Substitutions in a minibinder against a plant cysteine proteinase inhibitor

The target is a cysteine proteinase inhibitor from Mesangiospermae.

Target sequence: MAEEEQDQQPSMPLAGGVFDAPAGSENDLRTIELARFAVAEHNSKANAKVEFERLVKVRQQVVGGFMHYLTMEVKEGGVKKLYEAQVWERAWENFKQLQEFNPVEGTA

Starting binder sequence: QSEEEARKDAEALRKLFTEMYEVMVKKGVDEGAAKHFVVLHSVLVELWLEERVYLEQLLELFKDMRKSSSKEMQKVLDRAIAKIEKILAQ

A model of the two together, with the target as the first chain:
């Protein structure tokens, strides 16, 4: 069984385990809004032209709010690709921030 | 007994999540985001029936949320925190 770890991070939120989002989250309007936000932020920051197509898998993690792990099908240069975005949300503050946006390795 | 108590405790927490939703909307949080927040916390309560660590995660989240919340929300959060702490003290 996993060993218990003390919270030793002074100013950072305690991070918990990653879990699957509720069934149907890949079609949930708010979750899709977070995915579209991630694509828009990435495009702006990286001067890219990624086009969101659909969510494939959603996982979450409690980290001072929720970290959303959004696996999505996108088009980039006319080619379908899989990306994973990590979006940190503190809903009670109307706060969201893109943390990561990376291609997913896969053999589809 | 303990499964029945856990189920009653989960329902009490879900009721508090509905109160959190109402306060969030009242304070100008986007309704879609507030609704989604309630759904996600309801999932954590269901996971709690399987593993205690998810209830500990809820506790830490609500303590952090409290730091940046209005007095009205703090009252709801204090009830949720107290409920969770009582369950964890068993």
């Amino acid at each position: 069984m996993a060993e218990e770890e003390q919270d030793q991070q002074p100013s950072m939120p305690l991070a918990g385990g990653v879990f699957d989002a509720p069934a149907g989250s890949e079609n949930d309007l708010r979750t899709i809004e977070l995915a579209r936000f991630a694509v828009a932020e990435h495009n702006s920051k990286a001067n890219a032209k990624v086009e969101f197509e659909r969510l494939v898998k959603v996982r979450q993690q409690v980290v001072g709010g929720f970290m959303h792990y959004l696996t999505m099908e996108v088009k980039e240069g006319g080619v379908k690709k899989l990306y994973e975005a990590q979006v940190w949300e503190r809903a009670w503050e109307n706060f969201k921030q893109l943390q990561e946006f990376n291609p997913v390795e896969g053999t589809a | 007994q303990s499964e029945e108590e856990a189920r009653k405790d989960a329902e009490a927490l879900r009721k508090l999540f509905t109160e959190m939703y109402e306060v969030m909307v009242k304070k100008g949080v986007d309704e879609g985001a507030a609704k989604h927040f309630v759904v996600l916390h309801s999932v954590l309560v269901e996971l709690w029936l399987e593993e205690r660590v998810y209830l500990e995660q809820l506790l830490e989240l609500f303590k952090d949320m409290r730091k940046s919340s209005s007095k009205e929300m703090q009252k709801v959060l204090d009830r949720a925190i107290a409920k969770i702490e009582k369950i964890l003290a068993q």

Every structure and outcome here reflects a computed view of the interface, and none is a laboratory measurement.

Step 1. In binder helix 2, Ala33 rests against target Arg30, and His41 against target Phe66. True or false: relative to the starting sequence, p.Ala33Trp/p.His41Tyr is predicted to favor binding? Result: False; it is predicted to disfavor binding strongly. Trp33 reaches target Arg30, Glu33 and Leu34, and Tyr41 keeps the Phe66 contact, but binder Met24 and Val29 lose target Trp92. The added bulk may pry that patch apart. The starting design remains the parent sequence, the best so far, on which the next step builds.

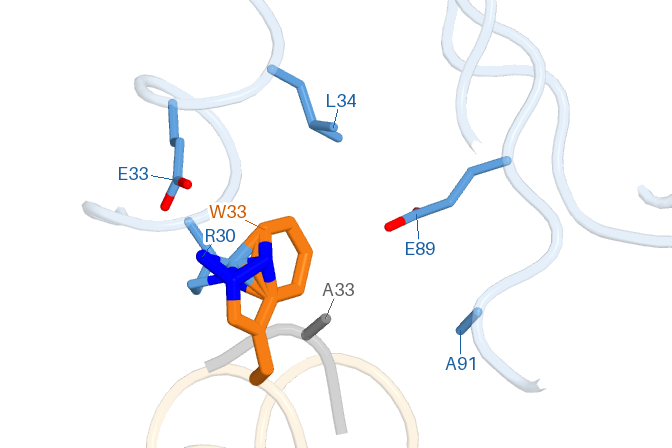
The p.Ala33Trp substitution, with the old side chain gray, the new one orange, and target residues including Arg30, Glu33 and Leu34 blue. In every panel, a dashed line is a polar contact in that particular model; the discussion ignores those that don't recur across predictions.

Step 2. Binder Thr18, in helix 1, has no steady target contact, while Leu61, in helix 3, touches target Val62, Gly65 and Trp92. Does p.Thr18Asp/p.Leu61Asp improve predicted binding, or is it a liability? Result: It improves predicted binding, and both substitutions enter the parent sequence. Asp61 stays against target Val62 and hydrogen bonds to the Gly65 backbone, while binder Ser68 gains packing against target Glu93. A carboxylate plausibly suits this exposed loop backbone, though a contribution from Asp18 cannot be excluded.

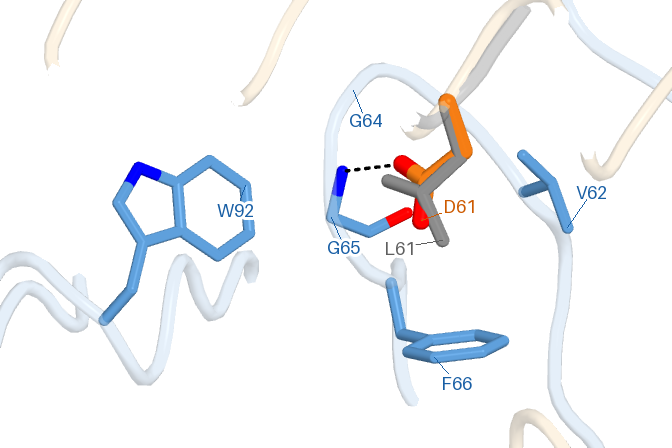
The p.Leu61Asp substitution beside target Val62, Gly65 and Trp92.

Step 3. Binder Gly28, in a loop, grazes target Asn94, and Gly32, in helix 2, grazes target Arg30. How would p.Gly28Gln/p.Gly32Asp change the modelled interaction? Result: It likely would not change its strength, and the parent sequence stays. Gln28 makes a backbone hydrogen bond to target Asn94, while Asp32 remains at the fringe of target Arg30 without a salt bridge. Contacts gained and lost elsewhere may cancel out.

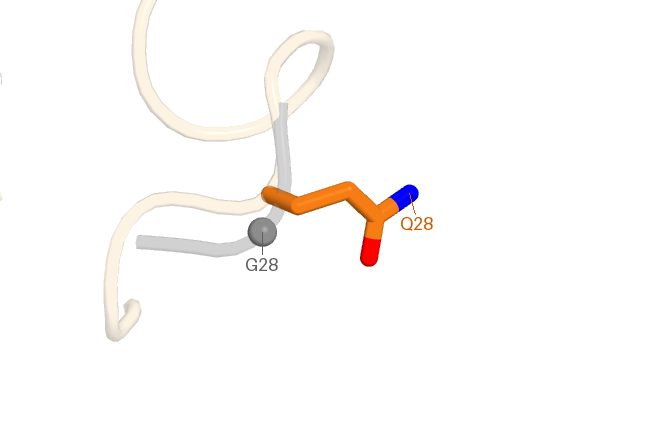
The p.Gly28Gln substitution, with no target residue near enough to be drawn.

Step 4. Binder Ala33 and His36, both in helix 2, lie against target Arg30, and His36 also hydrogen bonds to target Thr31. What would you expect from p.Ala33Trp/p.His36Leu? Result: Expect much weaker binding, so the pair is not kept. Both positions leave target Arg30: Trp33 meets target Phe66, Ala91 and Trp92, and Leu36 also meets Phe66. Binder Phe37 loses target Ala91. The large indole probably displaces the helix, although neither substitution is tested alone.

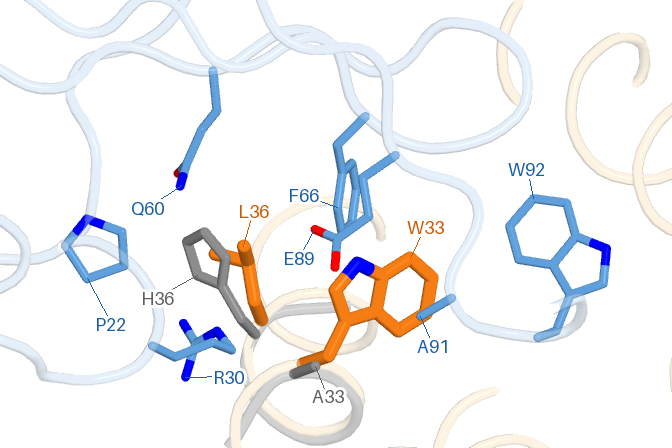
The p.Ala33Trp/p.His36Leu pair near target Arg30, Phe66, Ala91 and Trp92, with the old binder laid onto the new pose.

Step 5. Binder Met24, in helix 1, and Met65, in helix 3, both contact target Trp92. Would passing over p.Met24Tyr/p.Met65Tyr mean missing a better predicted binder? Result: No, drop it; predicted binding declines sharply. Both tyrosines touch Trp92, and Tyr65 adds target Gly64, Arg90 and a hydrogen bond to the Gly65 backbone. However, the pose shifts, separating binder Ala33 from target Arg30 and breaking the bond from binder His36 to target Thr31. Flexible methionines may fit around the indole in a way that rigid rings cannot.

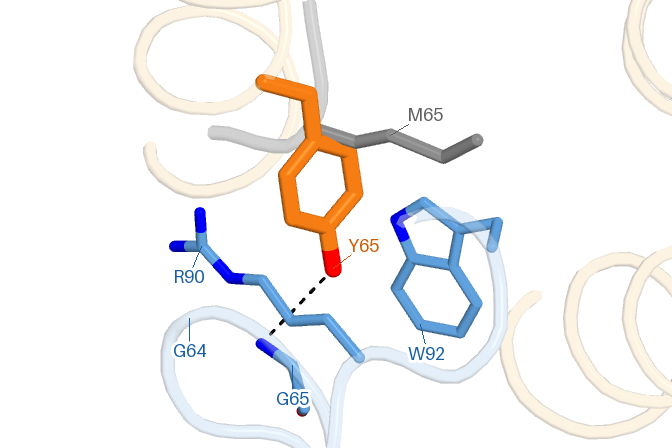
The p.Met65Tyr substitution with target Gly64, Gly65, Arg90 and Trp92.

Step 6. Binder Ala33 touches target Arg30, while Asp61 meets target Val62 and bonds to the Gly65 backbone. Does p.Ala33Gly/p.Asp61Thr compromise predicted binding relative to the parent sequence? Result: Yes, predicted binding suffers, and the parent sequence stands. Gly33 only skims target Arg30 and Ala91, and Thr61 sits loosely by target Val62, Gly64 and Gly65 without the hydrogen bond. Losing either the methyl group or the carboxylate could explain this, and glycine may also loosen the helix.

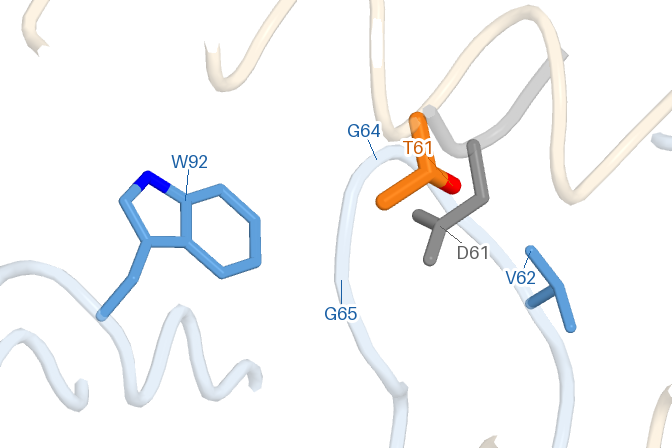
The p.Asp61Thr substitution with target Val62, Gly64, Gly65 and Trp92.

Step 7. Binder Ala33 and His41 contact target Arg30 and Phe66, respectively. True or false: relative to the parent sequence, p.Ala33Glu/p.His41Met is predicted to favor binding? Result: False; it is predicted to disfavor binding greatly and is discarded. The binder's new Glu33 lies near the target's own Glu33, and Met41 hardly reaches target Phe66. Charge repulsion and lost ring packing probably outweigh the gains, which include a salt bridge from binder Asp30 to target Arg30.

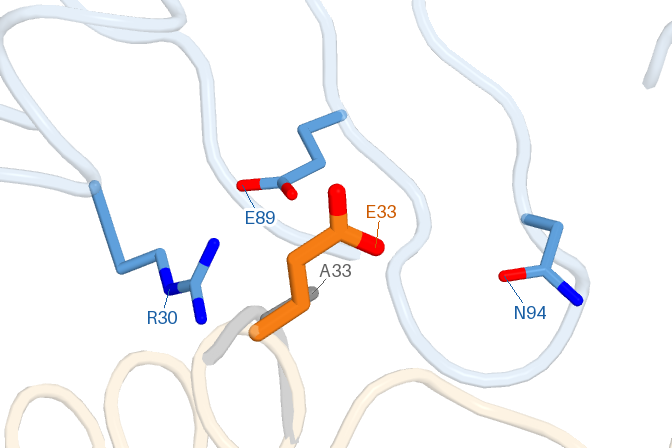
The p.Ala33Glu substitution near target Arg30, Glu89 and Asn94.

Step 8. Binder Met24 leans on target Trp92, and Ala33 on target Arg30. Does p.Met24Arg/p.Ala33Leu improve predicted binding, or is it a liability? Result: It is a severe predicted liability and is not carried forward. The complex cannot be modelled reliably, so no contacts are available to explain the loss. A charge in the nonpolar patch and crowding at binder position 33 are both possible causes.

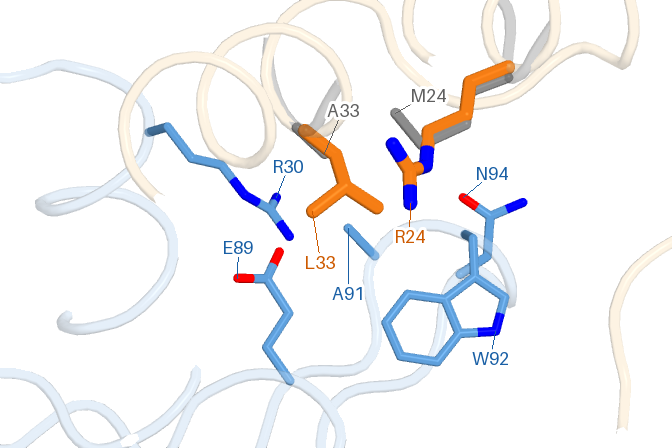
The p.Met24Arg/p.Ala33Leu variant laid onto the earlier design's pose, near target Arg30, Ala91 and Trp92.

Step 9. Binder Lys35, in helix 2, makes no lasting target contact, while Gln57, in helix 3, touches target Gly16 and Val62. How would p.Lys35Arg/p.Gln57Ile change the modelled interaction? Result: It is predicted to strengthen it, and both substitutions join the parent sequence. Ile57 nestles against target Leu14 and Val62, while Arg35 finds no steady partner. Binder Glu60 gains target Met12, and His36 loses its bond to target Thr31. Matching isoleucine to two aliphatic neighbors is the likely benefit, though it is not isolated.

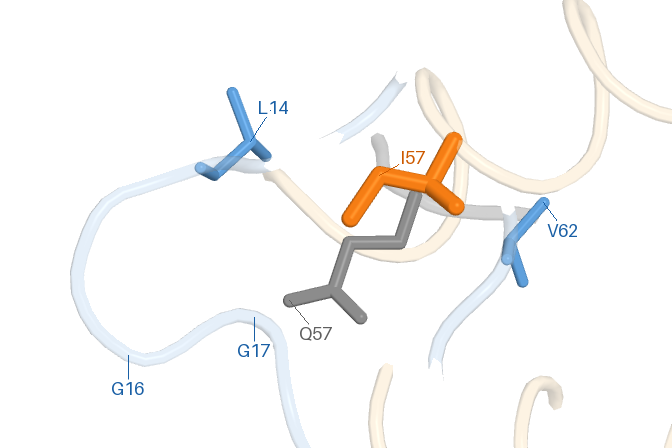
The p.Gln57Ile substitution among target Leu14, Gly16, Gly17 and Val62.

Step 10. In binder helix 2, Leu40 contacts target Gln60 and Phe66, and Leu44 contacts target Phe19, Val62 and Phe66. What would you expect from p.Leu40Asp/p.Leu44Phe? Result: Expect far weaker binding; the parent sequence is retained. Asp40 hydrogen bonds to target Gln60 and still touches Phe66, while Phe44 keeps target Phe19 and Val62 but loses Phe66. The hydrogen bond probably cannot repay the cost of stripping water from a carboxylate, and phenylalanine may fit less well than leucine.

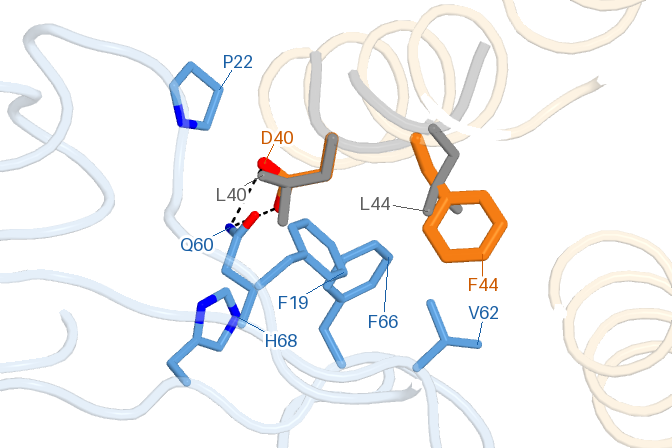
The p.Leu40Asp/p.Leu44Phe pair facing target Phe19, Gln60, Val62 and Phe66.

Step 11. Binder Met24 touches target Trp92, and binder Asp30, in a loop, sits near the similarly charged target Glu33. Would skipping p.Met24Thr/p.Asp30Ala mean missing a better predicted binder? Result: No, leave it out; predicted binding falls steeply. Thr24 scarcely reaches target Trp92, and Ala30 has no stable contact. Any relief from repulsion seems too small to offset the lost packing, and the aspartate may itself be useful.

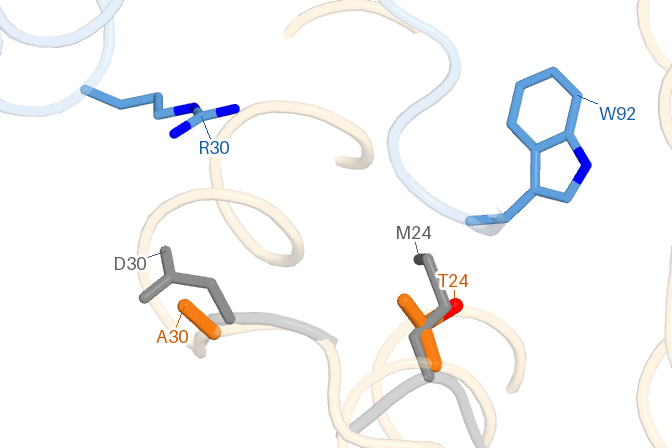
The p.Met24Thr/p.Asp30Ala pair with target Arg30 and Trp92.

Step 12. Binder Leu40 lies on target Gln60 and Phe66, while binder Glu60, in helix 3, touches target Met12. Does p.Leu40Thr/p.Glu60Val compromise predicted binding? Result: Yes, the predicted loss is large, and the parent sequence is unchanged. Thr40 keeps target Phe66 but loses Gln60, and Val60 only brushes target Pro10. Both replacements are shorter and beta-branched, so they may cover less surface and support their helices less well.

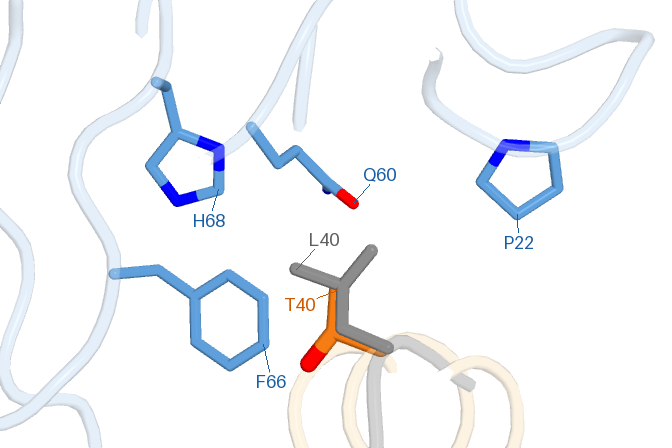
The p.Leu40Thr substitution beside target Pro22, Gln60, Phe66 and His68.

Step 13. In binder helix 2, Val39 lightly touches target Pro22, and Val43 sits against target Phe19 and Pro22. True or false: p.Val39Ile/p.Val43Ala is predicted to favor binding? Result: False; predicted binding is essentially unaffected, and the parent sequence stays. Ile39 and Ala43 each make only glancing contact with target Pro22, while binder His36 regains its bond to target Thr31. The packing of Val43 appears dispensable, unless the other changes compensate for it.

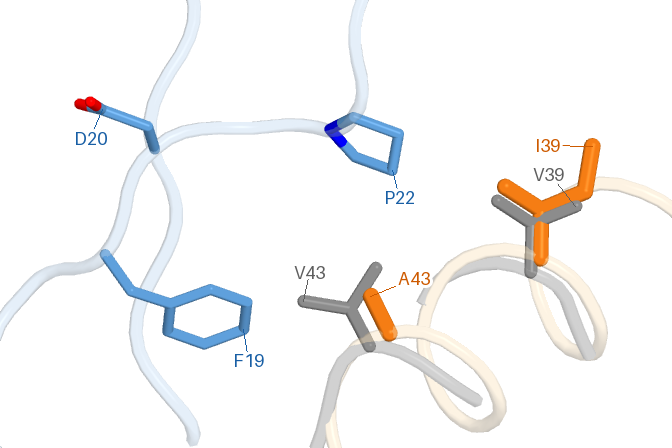
The p.Val39Ile/p.Val43Ala pair near target Phe19, Asp20 and Pro22.

Step 14. In binder helix 3, Ile57 contacts target Leu14 and Val62, and Asp64 forms a salt bridge with target Arg90. Does p.Ile57Glu/p.Asp64Glu improve predicted binding, or is it a liability? Result: It is a predicted liability and is set aside. Glu64 preserves the bridge and adds target Gly64. Glu57 touches target Gly16 and Val62 and hydrogen bonds to the Gly17 backbone, but gives up Leu14. Together with step 9, this suggests that nonpolar packing serves position 57 better than polar contacts do.

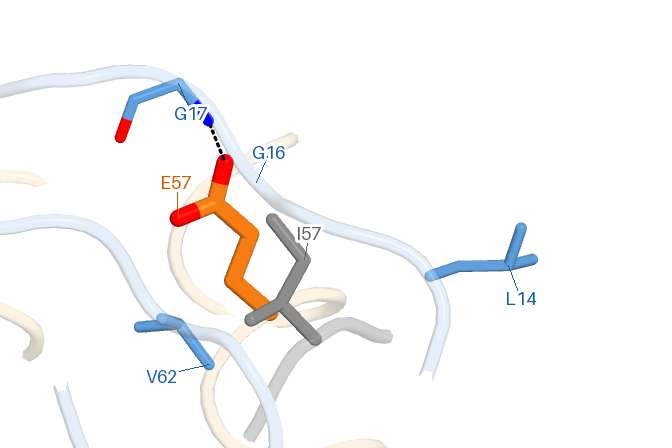
The p.Ile57Glu substitution among target Leu14, Gly16, Gly17 and Val62.

Step 15. In the binder's loops, Asp30 lies near target Glu33, and Ser69 grazes target Trp92. How would p.Asp30Glu/p.Ser69Trp change the modelled interaction? Result: It is predicted to weaken it greatly, so neither substitution is kept. Glu30 forms a salt bridge with target Arg30 while staying near target Glu33, and Trp69 settles against target Trp92. Binder Glu60 loses target Met12, but the contacts mostly look favorable and do not explain so large a decline.

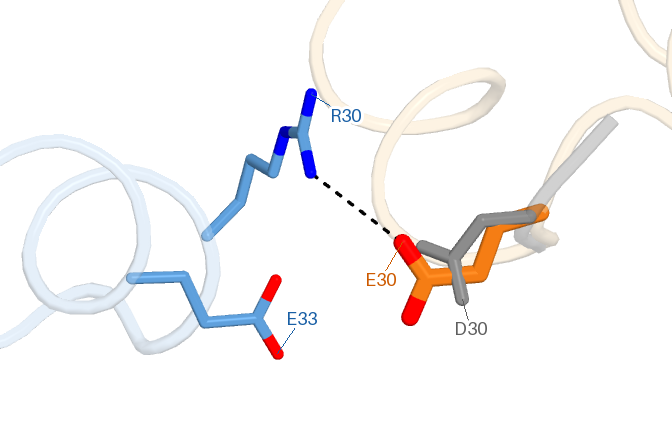
The p.Asp30Glu substitution with target Arg30 and Glu33.

Step 16. Binder His36 rests on target Arg30, while Arg52, in helix 3, has no steady target partner. What would you expect from p.His36Leu/p.Arg52Glu? Result: Expect stronger binding, and both substitutions pass into the parent sequence. Leu36 stays against target Arg30, which now forms a salt bridge with binder Asp30. Glu52 makes no lasting contact, and binder Glu60 loses target Met12. Leucine may suit the arginine's aliphatic stem, though Glu52 could help indirectly. This also points to Trp33 as the likelier problem in step 4.

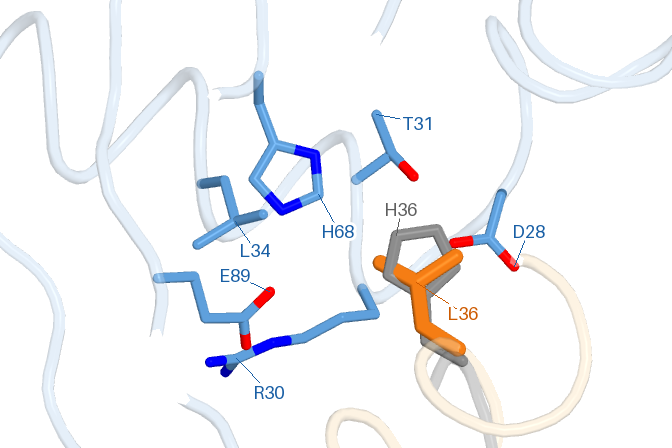
The p.His36Leu substitution near target Arg30, Thr31 and Leu34.

Step 17. Binder Ala33 touches target Arg30, and Leu44 sits among target Phe19, Val62 and Phe66. Would omitting p.Ala33Gln/p.Leu44Tyr mean missing a better predicted binder? Result: No, drop it; predicted binding is far poorer. No dependable pose emerges, leaving the new contacts unknown. Both replacements are larger and more polar, which may be hard to accommodate at these closely fitted positions.

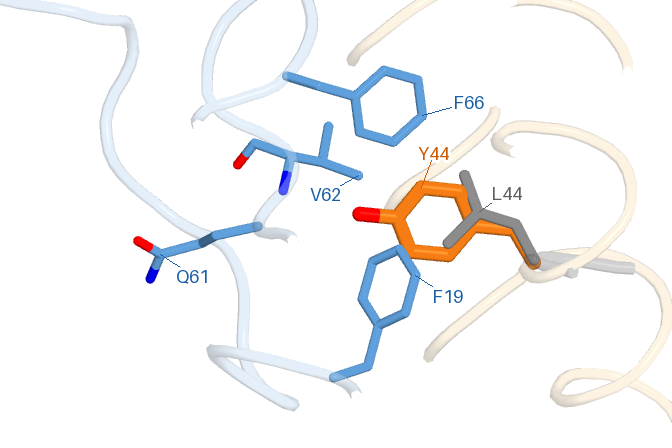
The p.Leu44Tyr substitution near target Phe19, Val62 and Phe66, with the variant laid onto the earlier design's pose.

The best design comes from step 16 and carries p.Thr18Asp/p.Lys35Arg/p.His36Leu/p.Arg52Glu/p.Gln57Ile/p.Leu61Asp. Its predicted binding is far better than that of the starting sequence, and its interface is modelled with confidence.

Final binder sequence: QSEEEARKDAEALRKLFDEMYEVMVKKGVDEGAARLFVVLHSVLVELWLEEEVYLEILLEDFKDMRKSSSKEMQKVLDRAIAKIEKILAQ

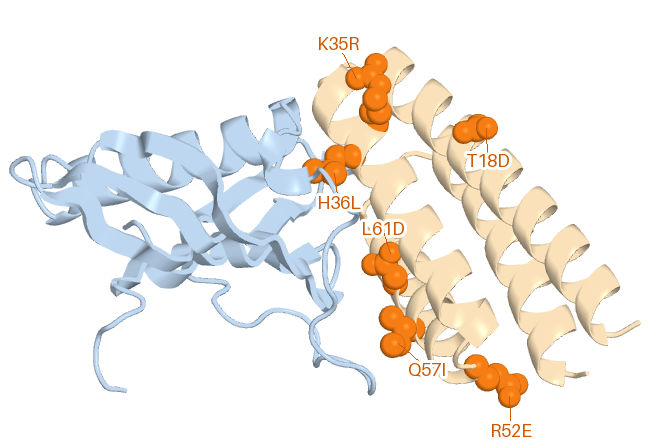
The whole final complex, with the target pale blue, the binder pale orange, and side chains that differ from the start as orange spheres.

The predictions favor a binder that covers two largely nonpolar patches. Binder Leu40, His41, Leu44 and Leu47 lie across the surface formed by target Phe19, Gln60, Val62 and Phe66, while binder Met24, Val29, Phe37 and Met65 surround target Trp92. Beside target Arg30, they favor a small alanine at binder position 33, leucine at 36 and aspartate at 30. Along helix 3, they favor isoleucine at 57 for target Leu14 and Val62, and aspartate at 61 for the target Gly65 backbone. Binder Asp64 and Ser68 supply polar links to target Arg90.

Because the substitutions come in pairs, these individual preferences are inferences. The predictions disfavor every variant that replaces binder Ala33 or Met24, as well as those with a short polar residue at 40 or an aromatic ring at 44, 65 or 69. Positions 28, 32, 39 and 43 appear more tolerant. Overall, the predictions favor preserving the close nonpolar fit and adding hydrogen bonds or salt bridges where that fit can accommodate them.